User: The target is a bacterial YdhG-like domain-containing protein: MAAKRAAKSTRDGSAEVTALLEERAHPLRKDIDQVRKIILGIDPSISEAVKWNTASFRTTEFFAAVHLRSEDHVQLVFHTGAKVKQSAQHGVELDDPDGLCRWLAKDRCLVTLAAVTRQRKALESLVRQWIRQLE

The starting minibinder is: QSREDFERFRRLRRQAKRLMDQYENPLEALLNPEFRRLFEQAANLLKKLDPEQYELVMSPYDSFGERGEIALQQAMDRMEYFEERFGRQ

Predicted complex (target, then binder):
């Protein structure tokens, strides 16, 4: 018998993210919702909230945001937040065998998901690698 | 002198933030010459006050395009982080 997953903490902004996405009526809404489920399912420390006028994901700080202006494919911006820290200064390294990342800075990459269902494992791997380096 | 530069930075950053917040799409603030002036003046003062923080603020700014609205907002947040840190010295 599988235990049910506990509810997210008080930092949970999922209702606000859902409301933002409903208001936007985004053409990729189903794929965005699938990405939300994937990312939120990776680790209990991950929550979501509206930040930078979009769906954003955080642990202790925000680390990823949905680029809502992309209407052809779901795009995420991975980043190191606002504080000066080692990951921001030294950058992040990713093992990205599927080539999903386009680097915009050493601590900032654009992840494009042309086929979210097929790319689930690749996305999970990138997120795990990213958040482990955000200390 | 450095305190005077910080106080001017703080005023400029706060003015830029208020102006950017008037736009649904933050990149439209870059089309506003007043926003550009406020942001650039704040950045120039930051370069004097903390060159390392300046580099963090400006690294994503050079990547602006249709994907750049998150980068602009993050640059503003990084200025705000400096303001909080410097004000506690």
């Amino acid at each position: 018998m599988a235990a049910k997953r506990a509810a997210k903490s008080t930092r949970d902004g999922s209702a606000e993210v859902t409301a933002l996405l409903e208001e936007r009526a985004h053409p990729l809404r189903k794929d965005i919702d699938q990405v939300r489920k994937i990312i939120l399912g990776i680790d209990p420390s991950i929550s979501e909230a509206v930040k930078w006028n979009t769906a954003s994901f955080r642990t202790t700080e925000f680390f990823a945001a949905v680029h809502l202006r992309s209407e052809d494919h779901v795009q995420l911006v991975f980043h190191t937040g606002a504080k000066v820290k080692q990951s921001a200064q030294h950058g992040v390294e990713l093992d990205d065998p599927d080539g999903l990342c386009r680097w915009l800075a050493k601590d900032r990459c654009l992840v494009t998901l042309a086929a979210v269902t097929r790319q689930r494992k690749a996305l999970e791997s990138l997120v795990r690698q990213w958040i482990r380096q955000l200390e | 002198q450095s305190r005077e530069d910080f106080e001017r930075f703080r005023r400029l950053r706060r003015q830029a933030k208020r102006l950017m917040d008037q736009y649904e799409n933050p990149l439209e603030a870059l089309l506003n010459p007043e926003f550009r002036r406020l942001f650039e003046q704040a950045a120039n003062l930051l370069k004097k006050l903390d060159p390392e923080q300046y580099e963090l603020v400006m690294s994503p700014y050079d990547s602006f395009g249709e994907r750049g609205e998150i980068a602009l907002q993050q640059a503003m947040d990084r200025m705000e982080y400096f303001e909080e840190r410097f004000g506690r010295q």

Where do they meet?

Reply: Binder helix 5 lies across target W52, neighbouring strand residues and the loop from H79 to V84. Helix 4 reaches target V84, A88, Q89 and R108. Every structure and binding outcome here is computed, with none measured.

User: Taking the best design so far as the parent each time, what does N25H+E69S do? Both original residues only graze target R69.

Reply: The prediction is essentially unchanged, so the parent stays. Binder H25 has no steady contact, S69 brushes target W52, and Q74 loses its hydrogen bond to the target G81 backbone. The pair seems to exchange only marginal contacts at the mutated sites.

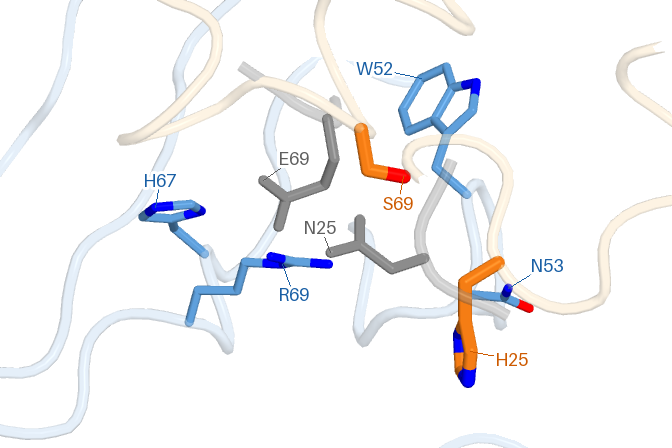
N25H+E69S near target W52, N53, H67 and R69, with old side chains gray, new ones orange and target residues blue. Each close-up shows one of several predicted models, with close polar atoms joined by dashes; the text goes by what most predictions agree on, which may be fewer bonds.

User: And R78Y? The arginine forms a salt bridge with target D107, hydrogen-bonds to T80 and the G81 backbone, and rests against A82.

Reply: This mutant is predicted to bind far more weakly, with no reliable placement on the target. Tyrosine lacks arginine's charge and multiple hydrogen-bond donors, so it probably cannot sustain that network.

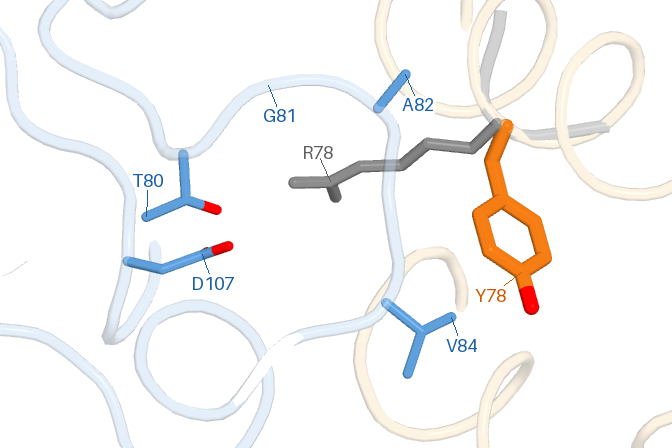
R78Y on the parent's pose, beside target T80, G81, A82 and D107.

User: Binder Q73 lies against target W52 and hydrogen-bonds to its backbone. What about Q73E?

Reply: It comes out far behind in the prediction, and its pose is uncertain. Glutamate has a similar shape but cannot donate a hydrogen bond, which may be what that backbone needs.

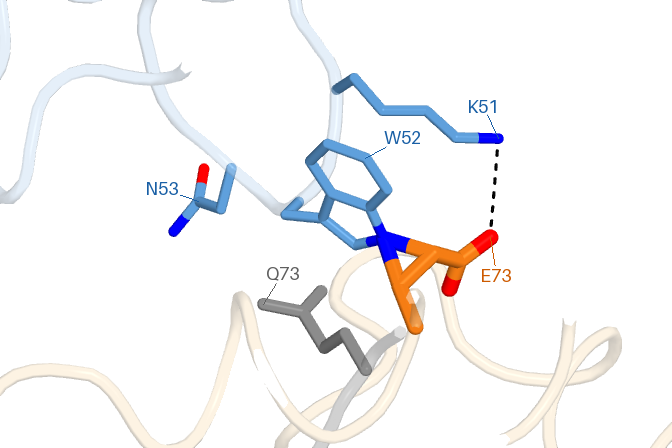
Q73E beside target K51, W52 and N53.

User: How does S63W fare? The serine just brushes target L104.

Reply: Predicted binding is much worse, and no dependable complex emerges. A large, rigid ring may not fit beside this binder loop.

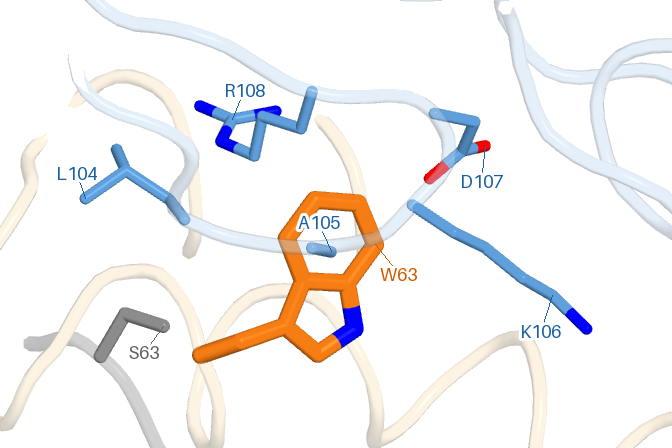
S63W on the parent's pose, near target L104 through R108.

User: What about P60F+Q74M? The proline leans on target R108, while the glutamine hydrogen-bonds to target H79, R108 and the G81 backbone.

Reply: The pair is predicted to bind more weakly and has no trustworthy pose. Added bulk or lost hydrogen bonds could contribute, but the two mutations cannot be separated.

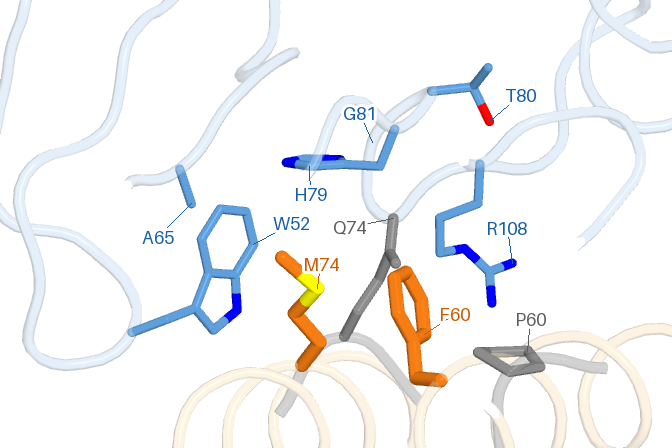
P60F+Q74M among target W52, H79, G81 and R108.

User: Binder A71 makes slight contact with target R108. What happens with A71K?

Reply: The prediction puts it far behind the parent, without a clear placement. Lysine plausibly brings crowding and charge repulsion next to that arginine.

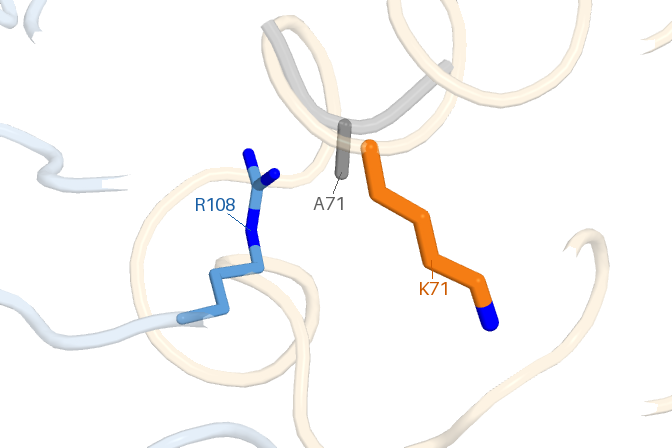
A71K on the parent's pose, beside target R108.

User: And Y81K, where the tyrosine rests on target K83 and V84?

Reply: Much weaker binding is predicted, and the docking is unresolved. Lysine removes a broad packing surface and puts positive charge near target K83, and either could hurt.

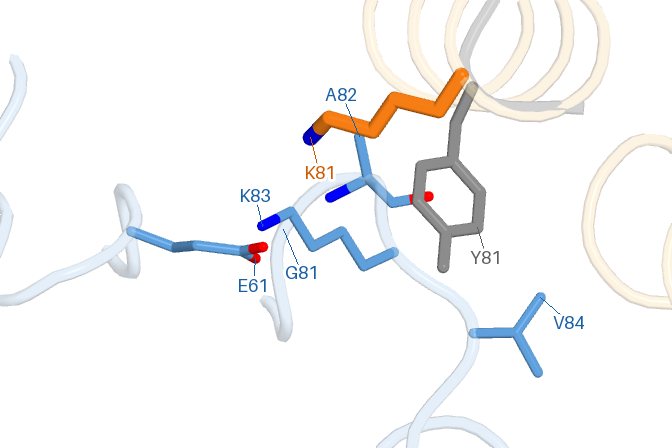
Y81K on the parent's pose, near target A82, K83 and V84.

User: Binder I70 nestles against target W52, A65 and V77. What does I70R do?

Reply: It is predicted to bind worse, with no convincing pose. This nonpolar patch probably offers little compensation for burying a charge.

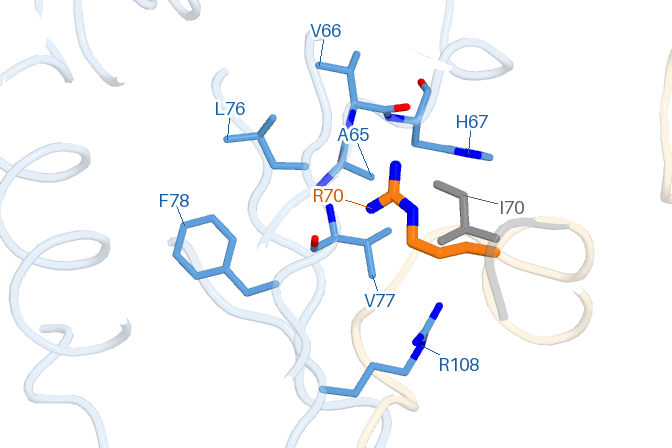
I70R on the parent's pose, among target A65, H67, V77 and R108.

User: What about E52P+S63R? The glutamate hydrogen-bonds to target Q89, and the serine skims target L104.

Reply: It comes out level in the prediction and is not kept. Binder P52 only grazes target V84 and Q89, while binder R63 and Q53 gain hydrogen bonds to the target backbone at L104 and A82. Binder L56, R78 and Y81 lose some contact, so gains may offset losses. Flexible arginine seems easier to accommodate at 63 than tryptophan.

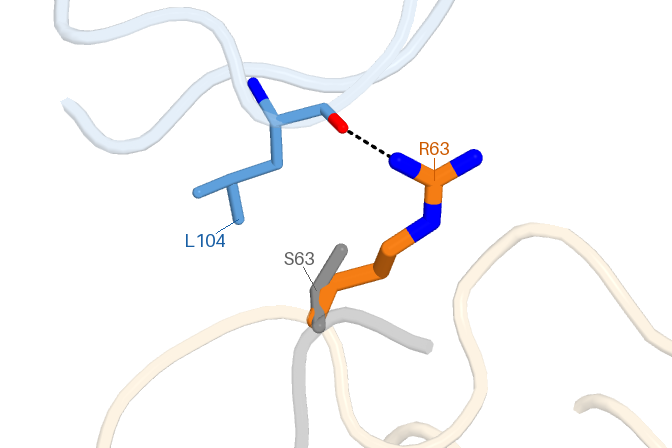
S63R beside target L104.

User: How about L56M+A71Q? The leucine sits against target V84 and A88, and the alanine lightly meets target R108.

Reply: This mutant falls behind in the prediction, and its contacts cannot be read reliably. Methionine may fit less well, or glutamine may crowd position 71; neither is isolated here.

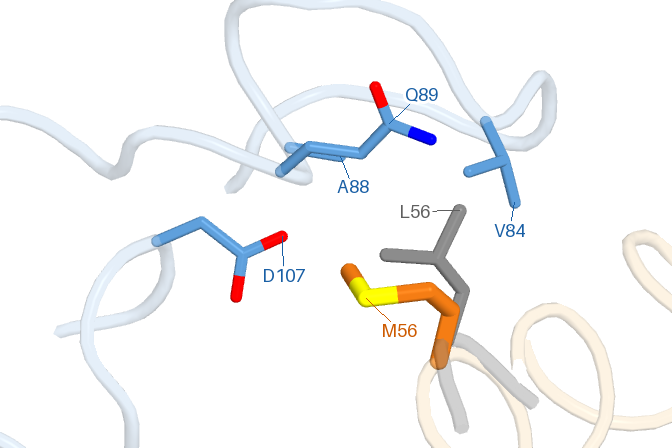
L56M near target V84, A88 and Q89.

User: And E69I+Y81F? The glutamate grazes target R69, and the tyrosine covers target K83 and V84.

Reply: Binding is predicted to weaken, with no settled pose. Losing the negative charge near target R69 or the tyrosine hydroxyl could matter, but the contacts do not say which.

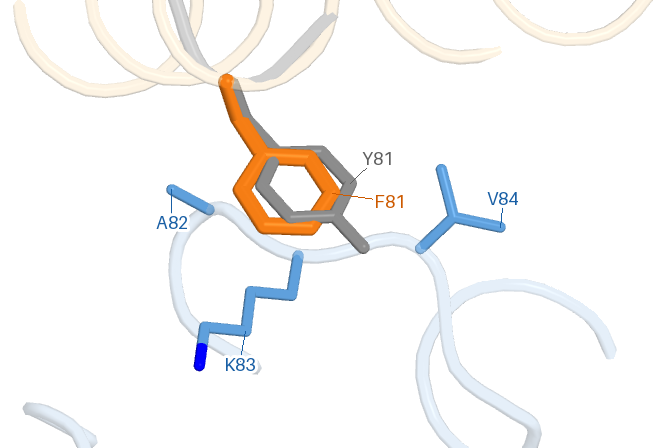
Y81F on the parent's pose, beside target A82, K83 and V84.

User: What does P60Q do, given the proline's contact with target R108?

Reply: Predicted binding stays about the same, and the parent is retained. Binder Q60 hydrogen-bonds to target R108, and other gains include a salt bridge from binder E66 to target R102. However, binder Q74 loses target H79 and binder Y81 loses target V84, which may even things out.

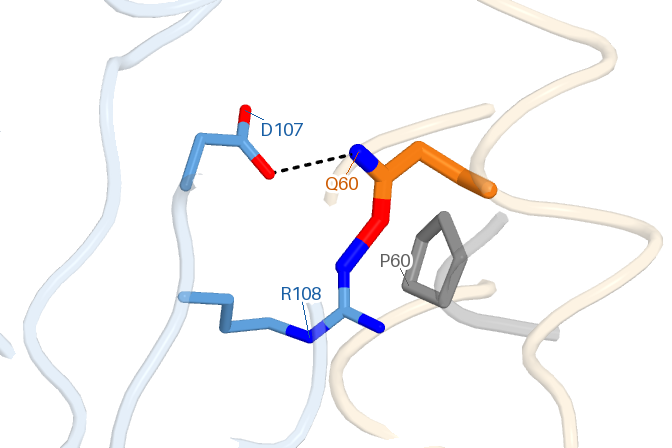
P60Q beside target D107 and R108.

User: What about R78L, at the arginine that engages target T80, G81, A82 and D107?

Reply: It is predicted to bind far worse and cannot be placed with confidence. Together with R78Y, this suggests that packing cannot replace the arginine's polar network.

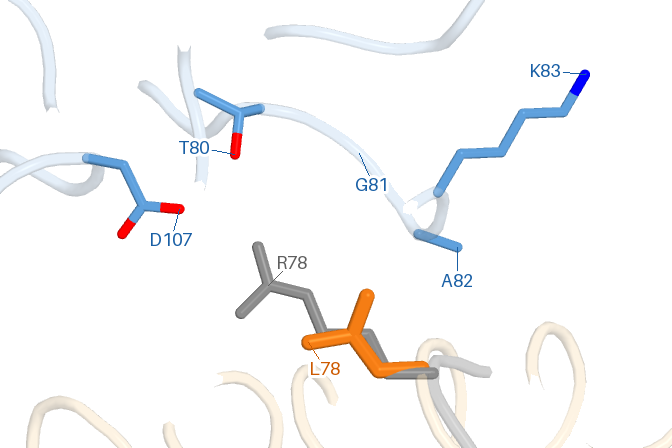
R78L on the parent's pose, near target T80, G81, A82 and D107.

User: Binder Q53 presses against target V84. How does Q53S compare?

Reply: It comes out ahead in the prediction and becomes the parent. Serine hardly reaches target V84, so new contacts do not explain the gain. A smaller side chain may let helix 4 settle more comfortably.

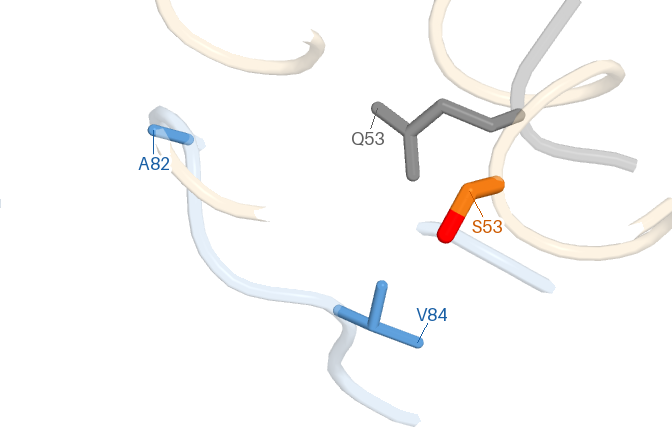
Q53S beside target A82 and V84.

User: On that parent, what about L56Q? The leucine contacts target V84 and A88.

Reply: The mutant is predicted to bind much more weakly, leaving its pose in doubt. A polar amide is probably a poor partner for those nonpolar side chains.

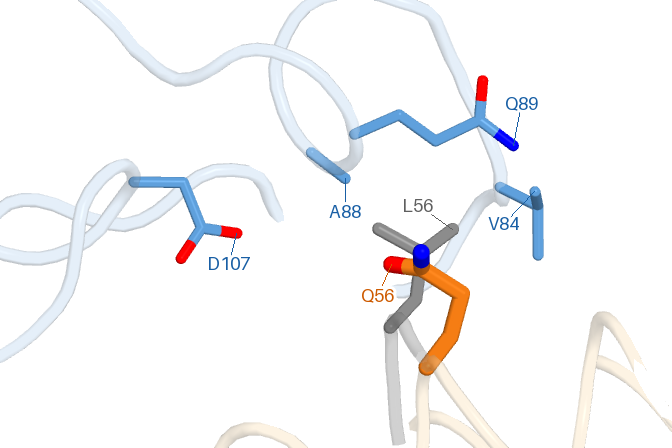
L56Q near target V84, A88 and Q89.

User: And N25Q, where the asparagine just reaches target R69?

Reply: The prediction is roughly a tie, so the mutation is left out. Glutamine brushes target R24 and N53, apparently trading one faint contact for others.

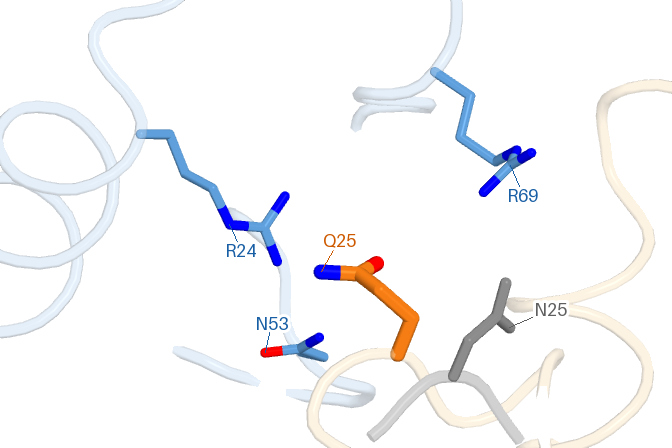
N25Q among target R24, N53 and R69.

User: What does N25D+Q74L do? In this parent, the asparagine skims target R69, and the glutamine hydrogen-bonds to target R108 and the G81 backbone.

Reply: The pair is predicted to bind more tightly, and both mutations are carried forward. Binder D25 forms a salt bridge with target R69, and L74 fits against target W52 and G81. Binder R67 also no longer sits close to the like-charged target R102. Better charge pairing and nonpolar packing may both help, though neither mutation can be credited alone.

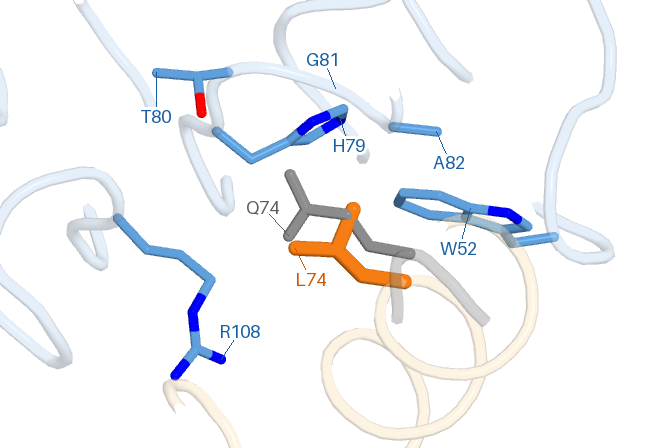
Q74L among target W52, H79, G81 and R108.

User: Binder R67 lies against target H67 and L110. What about R67A?

Reply: It comes out far ahead in the prediction and becomes the parent. Alanine keeps the contact with target H67, while binder E66 gains a salt bridge with target R102 and packs against L110. Removing the long, positive side chain probably gives the neighbouring glutamate access to that surface.

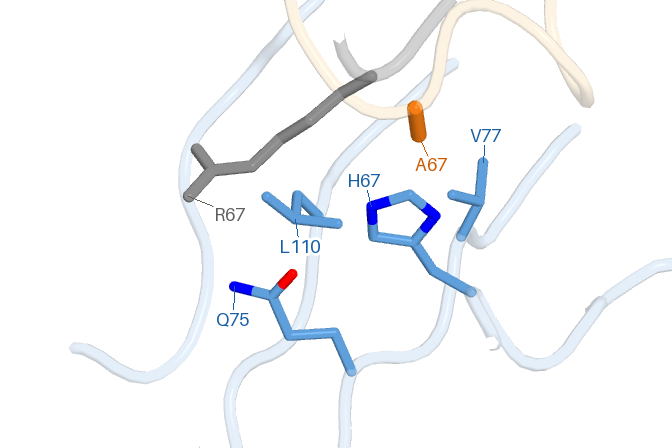
R67A near target H67, V77 and L110.

User: Which design ranks highest overall?

Reply: The one carrying N25D+Q53S+R67A+Q74L, which has a confidently modelled interface and is predicted to bind far better than the start: QSREDFERFRRLRRQAKRLMDQYEDPLEALLNPEFRRLFEQAANLLKKLDPESYELVMSPYDSFGEAGEIALQLAMDRMEYFEERFGRQ

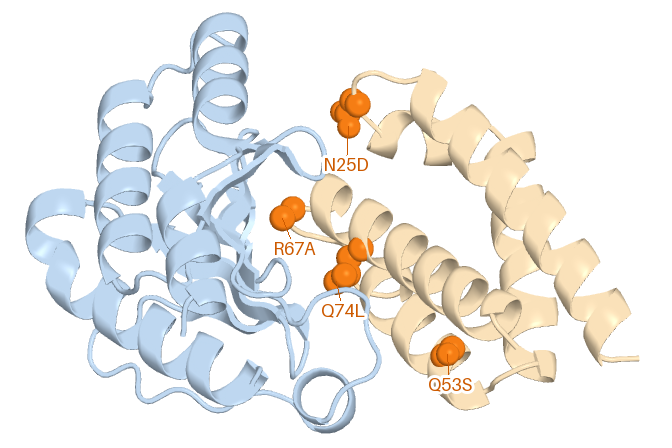
The whole final complex, with the target pale blue, the binder pale orange and side chains that differ from the start as orange spheres.

User: What does this target want from a binder?

Reply: The predictions favor a helix 5 that combines nonpolar packing with specific polar contacts. Binder I70 covers target W52, A65 and V77, Q73 offers an amide to the W52 backbone, and Y81 lies along target A82 and K83. Binder R78 links target D107 with T80 and G81. Binder D77 pairs with target K51 and W52, though no mutant tests it.

Around that core, they favor leucine at binder position 56 and small residues at 53 and 67, with E66 free to reach target R102. Aspartate at 25 and leucine at 74 are supported as a pair.

They disfavor replacing binder R78 with tyrosine or leucine, placing positive charge at 70, 71 or 81, or using glutamate at 73, glutamine at 56 or tryptophan at 63.